User: The site I want to bind, on the SnoaL-like domain-containing protein from Zymoseptoria, poses a mixed problem. Oily and aromatic side chains sit among acids and bases on a broad strand surface, so a binder has to cover grease without stranding charge. I have a three-part minibinder contact surface: a first helix, the end of a third helix with the loop after it, and a fourth helix.
Target sequence: MSKSKASPPQGKTSKVDEPGTSPPSPDISTEELTAMLIKIGHAGMKALNNRDWNGRDDDQNFHKLLSPEFRVRFWNNPKGLSMAENAKWMREFVLEKYPEHRVEVIQVTPKVFEKEGTAVMYTECDEHNAPPGVVTRVIYEFKWRKEEDGWRCFHMSSMRAFQ
Starting binder sequence: MKLLYRLISFLLNGAIDPIADAIGGDKDTIYRLLFSGNPKFQKAIRELEKKLDKLINDDILSESFMDIFEEFAEDVEEILKEAKK

In silico complex, binder last:
Amino acid sequence: MSKSKASPPQGKTSKVDEPGTSPPSPDISTEELTAMLIKIGHAGMKALNNRDWNGRDDDQNFHKLLSPEFRVRFWNNPKGLSMAENAKWMREFVLEKYPEHRVEVIQVTPKVFEKEGTAVMYTECDEHNAPPGVVTRVIYEFKWRKEEDGWRCFHMSSMRAFQ
Amino acid sequence: MKLLYRLISFLLNGAIDPIADAIGGDKDTIYRLLFSGNPKFQKAIRELEKKLDKLINDDILSESFMDIFEEFAEDVEEILKEAKK
């Protein structure tokens, strides 16, 4: 397990560990959903830092938070990526080349649109050591919607600030 | 309101380099237009701010901050093409 690549957009593709391996209930209050989204944002980056997605059952649980229509979008990629494509890219391009890579969450800012049954979440991060000794600010955008069996993420995009 | 300013600052500090790369433009020329007060550039920045404000405060399900950044990049490209005339 050695990872080392400069970072195109990376999302929170890691599973949400505890307590919520299940999608947040469709009956959840706005206040509870907001708190849960913040926890999910932090947990996802922690799981990435721990490399807790390689062949463990946790990767399967994370997929339960994604809509079947989920796409990862980044600059100059209009079709976007599936979760599997994004995870493969992250593992092979970044983590293998830059084994000291880690993501530090600066702030998670969710906004719930209760009447529409949607939410957006911006996660501001510092990406460290891709390449070694470099810190790059990254902003991720996650969009969630209420589906029949719970809230699911259907969109992730991100952009890196050079230097 | 705090989020809005963080997104604008992030774009202006981080997005200029990828915009320059994508459109083949000179990075120094883009910065010069930004800081010279070029009216079309200032208009593009105001439209960017307006669109980001709407995105983070309204439910616009089909739109992403990436769409807004791409529109801004198109505006910058047009401004650079006109400046070459």

Advisor: On the target, Y122, I139, M159, W75 and F162 supply most of the grease, while E124, E141, R73, R137 and K143 supply charge. In the starting model, the binder's R6 pairs with target E124, and its D67 with target R73. All structures and effects discussed here are computed, with no experiment behind them. An edit joins the parent only if it is predicted to improve it; otherwise the parent stays as it was.

User: Start near the end of helix 3. What's the likely effect of I56G?

Advisor: Likely a loss in binding, by the prediction. In the parent, binder I56 rests against target Y122. With G56 the model no longer settles on a placement it can trust, so no new contacts can be read. A plausible reason is size: glycine has no side chain to fill the space against that ring. The parent is unchanged.

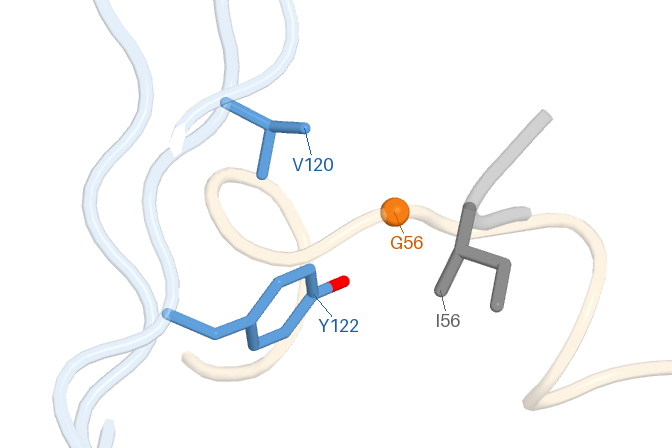
I56G, with the old side chain in gray, the new one in orange and target residues V120 and Y122 in blue, the variant being laid onto the earlier pose. Only one of the repeated predictions is pictured each time, with dashes for its possible hydrogen bonds; the description keeps to bonds found in a majority of the models.

User: Now helix 4. I am working through a panel of designs: does M66V make the binder stick better to the target?

Advisor: Yes, it is predicted to improve binding. Binder M66 touches target R73, F74, W75 and M159; V66 is smaller and keeps only W75. Fewer contacts would not suggest a gain, so the contacts don't explain this one. V66 is carried forward into the parent.

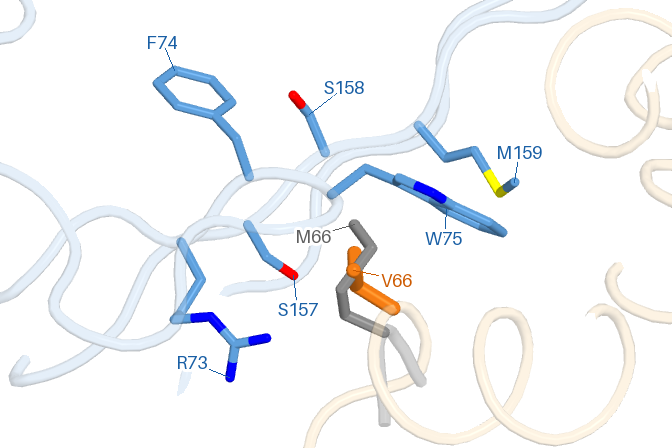
M66V in helix 4, near target residues R73, F74, W75 and M159.

User: With V66 in place, go to helix 1. Say whether P18E raises binding.

Advisor: It doesn't; it is predicted to lower it. P18 only grazes target R160 and F162. E18 does lie against F162, and binder F10 picks up V138, but G14's backbone hydrogen bond with F162 disappears, as does V66's contact with W75. The likely problem is charge: an acid gains little from resting on an aromatic ring, and no salt bridge to R160 appears. P18 stays.

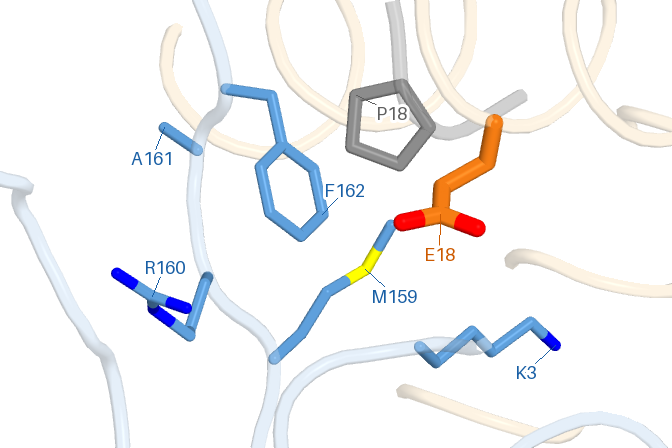
P18E in helix 1, near target residues R160 and F162.

User: Say we engineered F65Q into helix 4. Gain, loss, or no real change in binding?

Advisor: Loss, and a large one in the prediction. F65 is a hub in the parent, packed against target Y122, I139, E141, S157, S158 and M159, with its backbone hydrogen-bonded to E141. Q65 holds no steady target contact, and the whole binder is placed differently. Probably a polar side chain is a poor substitute for an aromatic one on this greasy patch. The parent keeps F65.

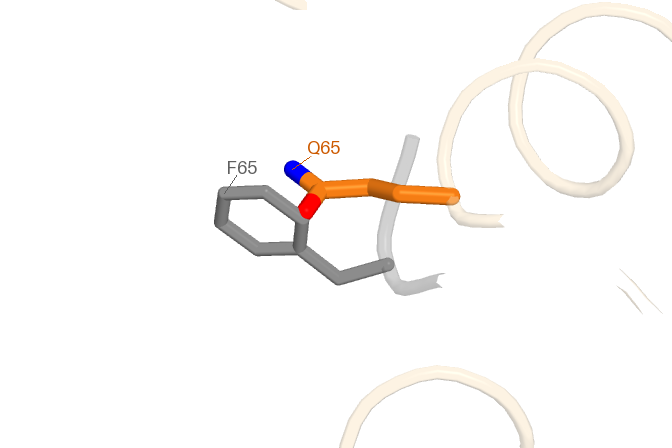
F65Q, with the old binder laid onto the new pose and no target residue close enough to draw.

User: Back to helix 1. Would ordering F10V give me a better binder than I have now?

Advisor: No, a worse binder is expected. F10 spans target R137, I139, M159, R160 and A161. V10 keeps I139, M159 and A161 but loses both arginines. Nearby, L11 gains M159 and N13 gains A161, while G14's backbone bond with F162 goes. Valine is probably too small to cover what the ring covered. F10 stays.

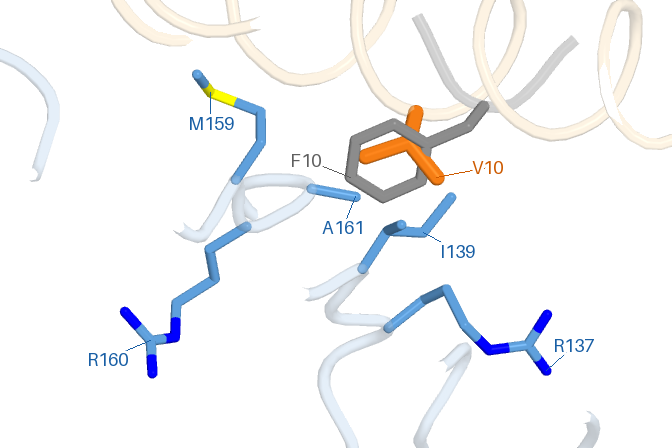
F10V in helix 1, near target residues R137, I139, M159, R160 and A161.

User: Then keep the ring. What's the likely effect of F10Y?

Advisor: Likely a loss in binding, and the predicted drop is large. Y10 gains hydrogen bonds to target E124 and R137, yet gives up M159 and R160. L7 also loses I139, and G14 loses its backbone bond with F162; L11's new contact with M159 doesn't make up for it. The added hydroxyl is probably unwelcome in a spot that suits a purely oily ring. The parent still has F10.

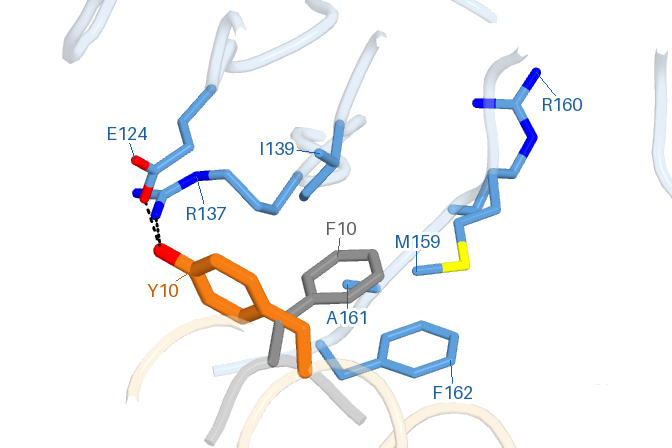
F10Y in helix 1, near target residues E124, R137, I139, M159 and A161.

User: Next, the loop after helix 3. Does L61V, another design in my panel, make the binder stick better?

Advisor: No, binding is predicted to stay roughly where it was. L61 touches only target F154, and V61 touches it too. Both side chains are oily, so the swap probably changes little. L61 remains in the parent.

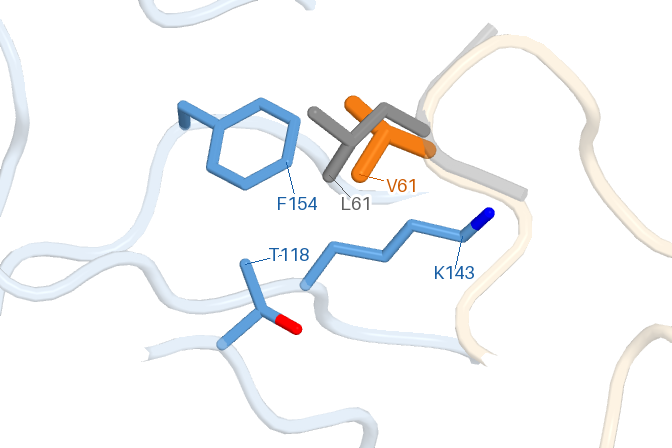
L61V in the loop, near target residues T118, K143 and F154.

User: Return to helix 4. Say whether F65L raises binding.

Advisor: It doesn't; it is predicted to lower it, by a large margin. L65 keeps the backbone bond to target E141 and still packs on Y122 and M159, but loses side-chain contact with I139, E141, S157 and S158. L7 drops Y122 as well, while L11 gains M159. As glutamine also did badly here, the position seems to need an aromatic ring, not merely grease. F65 stays.

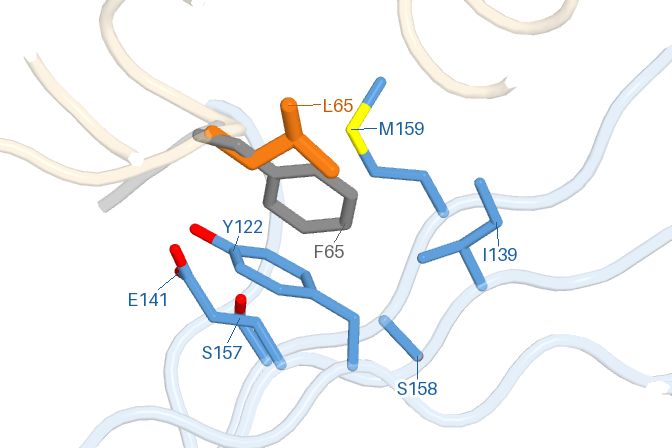
F65L in helix 4, near target residues Y122, I139, E141, S157, S158 and M159.

User: Say we engineered L61M into the loop. Gain, loss, or no real change in binding?

Advisor: No real change is predicted. M61 reaches further than L61, adding target F113, T118 and K143 to F154, plus a backbone hydrogen bond to K143. Those extra contacts bring no predicted benefit, and the model doesn't show why. The parent keeps L61.

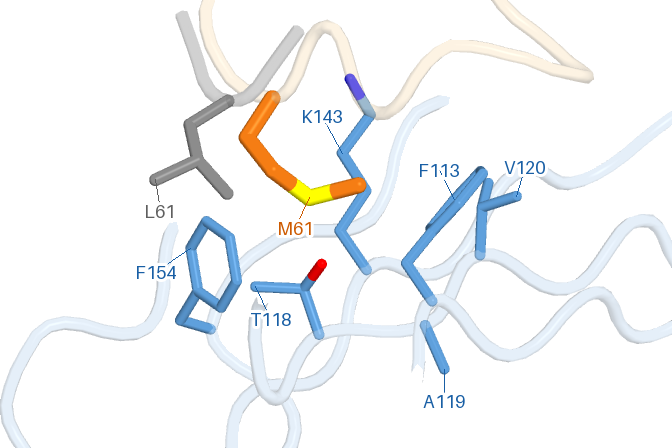
L61M in the loop, near target residues F113, T118, K143 and F154.

User: Two residues along, would ordering E63I give me a better binder than I have now?

Advisor: No, an equivalent binder, as far as the prediction can tell. E63 meets the target through its backbone, hydrogen-bonded to K143, and I63 makes the same bond. Since the side chain isn't what makes that contact, replacing an acid with an oily group probably matters little. E63 stays.

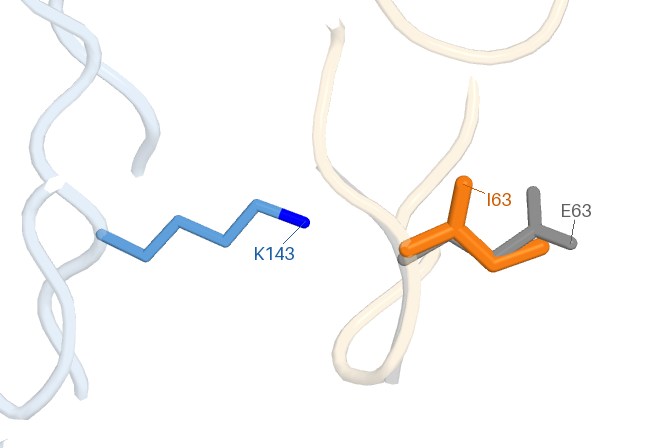
E63I in the loop, near target residue K143.

User: What's the likely effect of F10M, which trades the ring for a long, flexible chain?

Advisor: Likely a loss in binding, again predicted to be large. F10 lies across target R137, I139, M159, R160 and A161; with M10 the model gives no placement firm enough to read contacts from. Methionine is oily and fairly long, so what it most obviously lacks is the flat ring. The parent is unchanged.

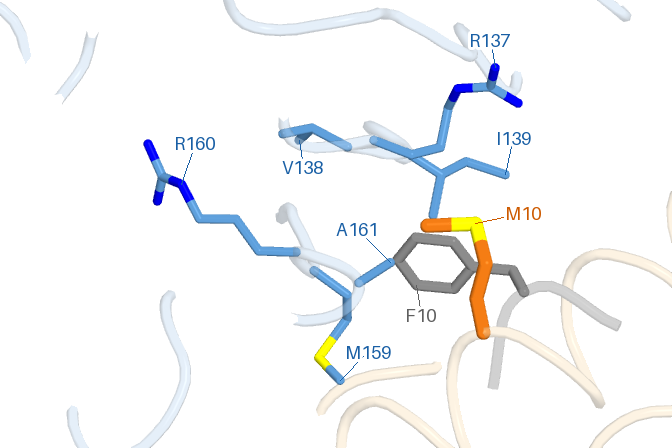
F10M in helix 1, near target residues R137, I139, M159, R160 and A161.

User: Next to I56 in helix 3 is L55. Does L55D make the binder stick better to the target?

Advisor: No, it is predicted to make binding much worse. L55 only skims target F113, Y122, E141 and K143, but with D55 the model loses any trustworthy placement. An acid is probably a bad exchange for an oily side chain here, especially with E141 close by. L55 stays.

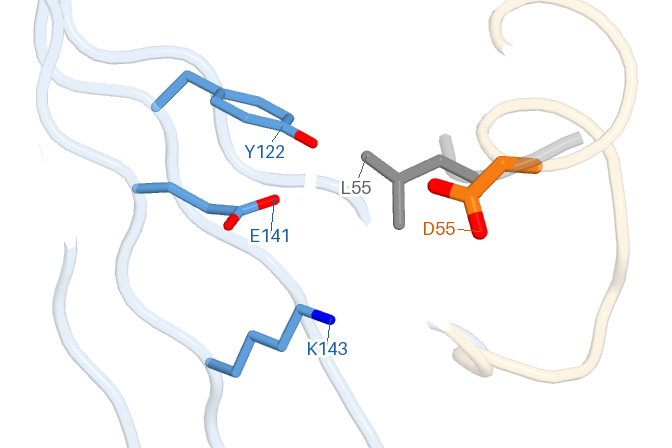
L55D in helix 3, near target residues Y122, E141 and K143.

User: Now remove a charge at the end of that helix. Say whether D58S raises binding.

Advisor: It doesn't; it is predicted to lower it. D58 barely meets target F113. With S58, the backbones of residues 58 and 56 both bond to K111, I60 reaches E116 and L61 reaches F113. In helix 1, however, L3 and R6 lose T109, and L7 loses Y122. The new contacts around the loop probably cost helix 1 its better fit. D58 stays.

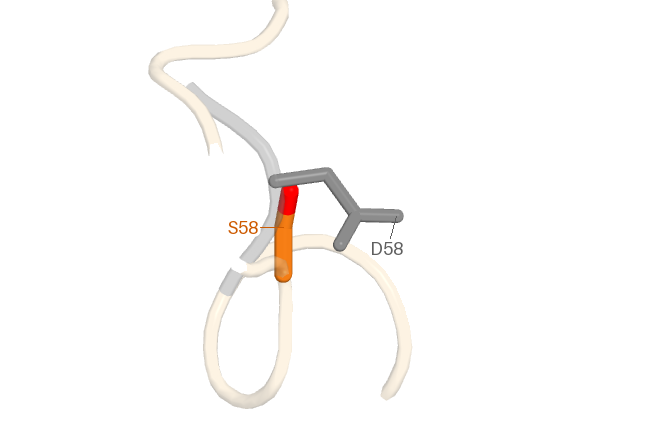
D58S at the end of helix 3, with no target residue close enough to draw.

User: Say we engineered F10I into helix 1. Gain, loss, or no real change in binding?

Advisor: Loss, and a large one by the prediction. I10 keeps target R137, I139, M159 and A161, missing only R160. L11 gains M159, but G14's backbone bond with F162 and V66's contact with W75 are lost. Most of the direct contacts survive, so their number can't account for the size of the drop; the missing aromatic ring is the likelier reason. F10 stays.

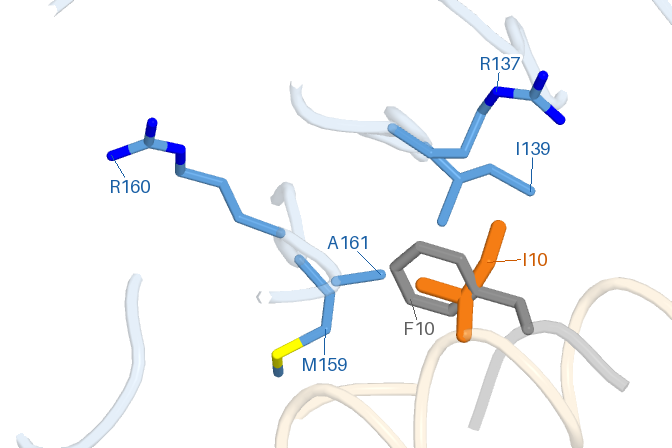
F10I in helix 1, near target residues R137, I139, M159, R160 and A161.

User: Would ordering F69L, in helix 4, give me a better binder than I have now?

Advisor: No, a much worse binder is predicted. F69 packs against target W75 and M159, and with L69 the model finds no reliable placement. Leucine is still oily, so the loss of the aromatic ring is again the likely cause. The parent keeps F69.

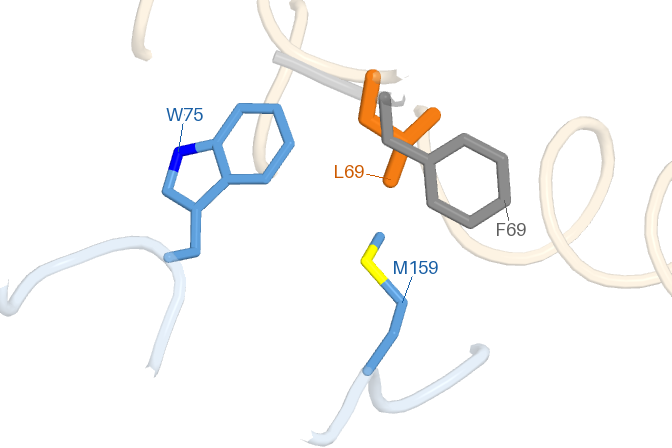
F69L in helix 4, near target residues W75 and M159.

User: One more step in helix 1: what's the likely effect of N13S?

Advisor: Likely a gain in binding, according to the prediction. N13 just brushes target F162, and S13 has no steady target contact. Around it, L11 gains M159 and D21 gains F162, while G14 loses its backbone bond with F162 and E70 loses a hydrogen bond to the backbone of N76. That mixed exchange doesn't clearly explain the gain. S13 joins V66 in the parent.

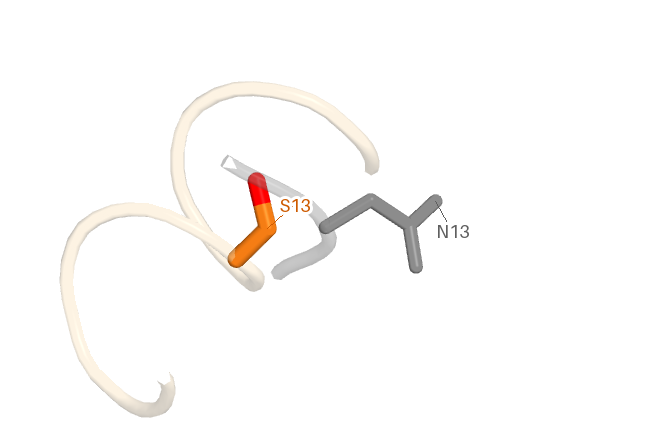
N13S in helix 1, with no target residue close enough to draw.

User: Which design is the overall best, then?

Advisor: The one carrying M66V and N13S, predicted to be far better than the starting design, with a confidently modelled interface.
Final binder sequence: MKLLYRLISFLLSGAIDPIADAIGGDKDTIYRLLFSGNPKFQKAIRELEKKLDKLINDDILSESFVDIFEEFAEDVEEILKEAKK

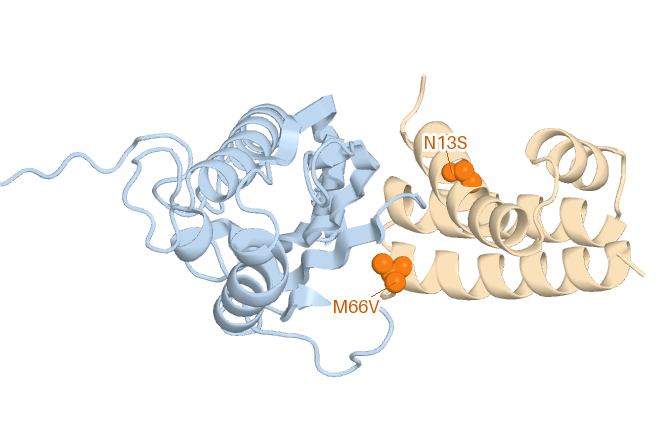
The whole final complex, with the target in pale blue, the binder in pale orange and the side chains changed from the start, V66 and S13, as orange spheres.

User: What does this target want from a binder?

Advisor: The predictions favor aromatic side chains at three binder positions. F10 covers target I139, M159 and the arginines beside them, and valine, isoleucine, methionine and even tyrosine all look worse there. F65 sits at the centre, over Y122, I139 and M159, where neither leucine nor glutamine will do. F69 meets M159, and leucine fails in its place.

In helix 3, they favor oily side chains at L55 and I56, avoiding an acid at the first and glycine at the second. D58 is better kept than changed to serine, and P18 better kept than changed to glutamate. Valine at 66 and serine at 13 are favored, each tested alone against its parent, though the contacts leave both gains unexplained. The loop is more forgiving: 61 accepts leucine, valine or methionine, and 63 accepts glutamate or isoleucine while its backbone holds K143.

Charge still has a place where it finds a partner, as R6 does with target E124 and D67 with target R73. Neither pair was varied, so their importance is an expectation from the model. Contact counting is a weak guide here: L61M gains contacts without a predicted benefit, and M66V loses them yet is predicted to bind better.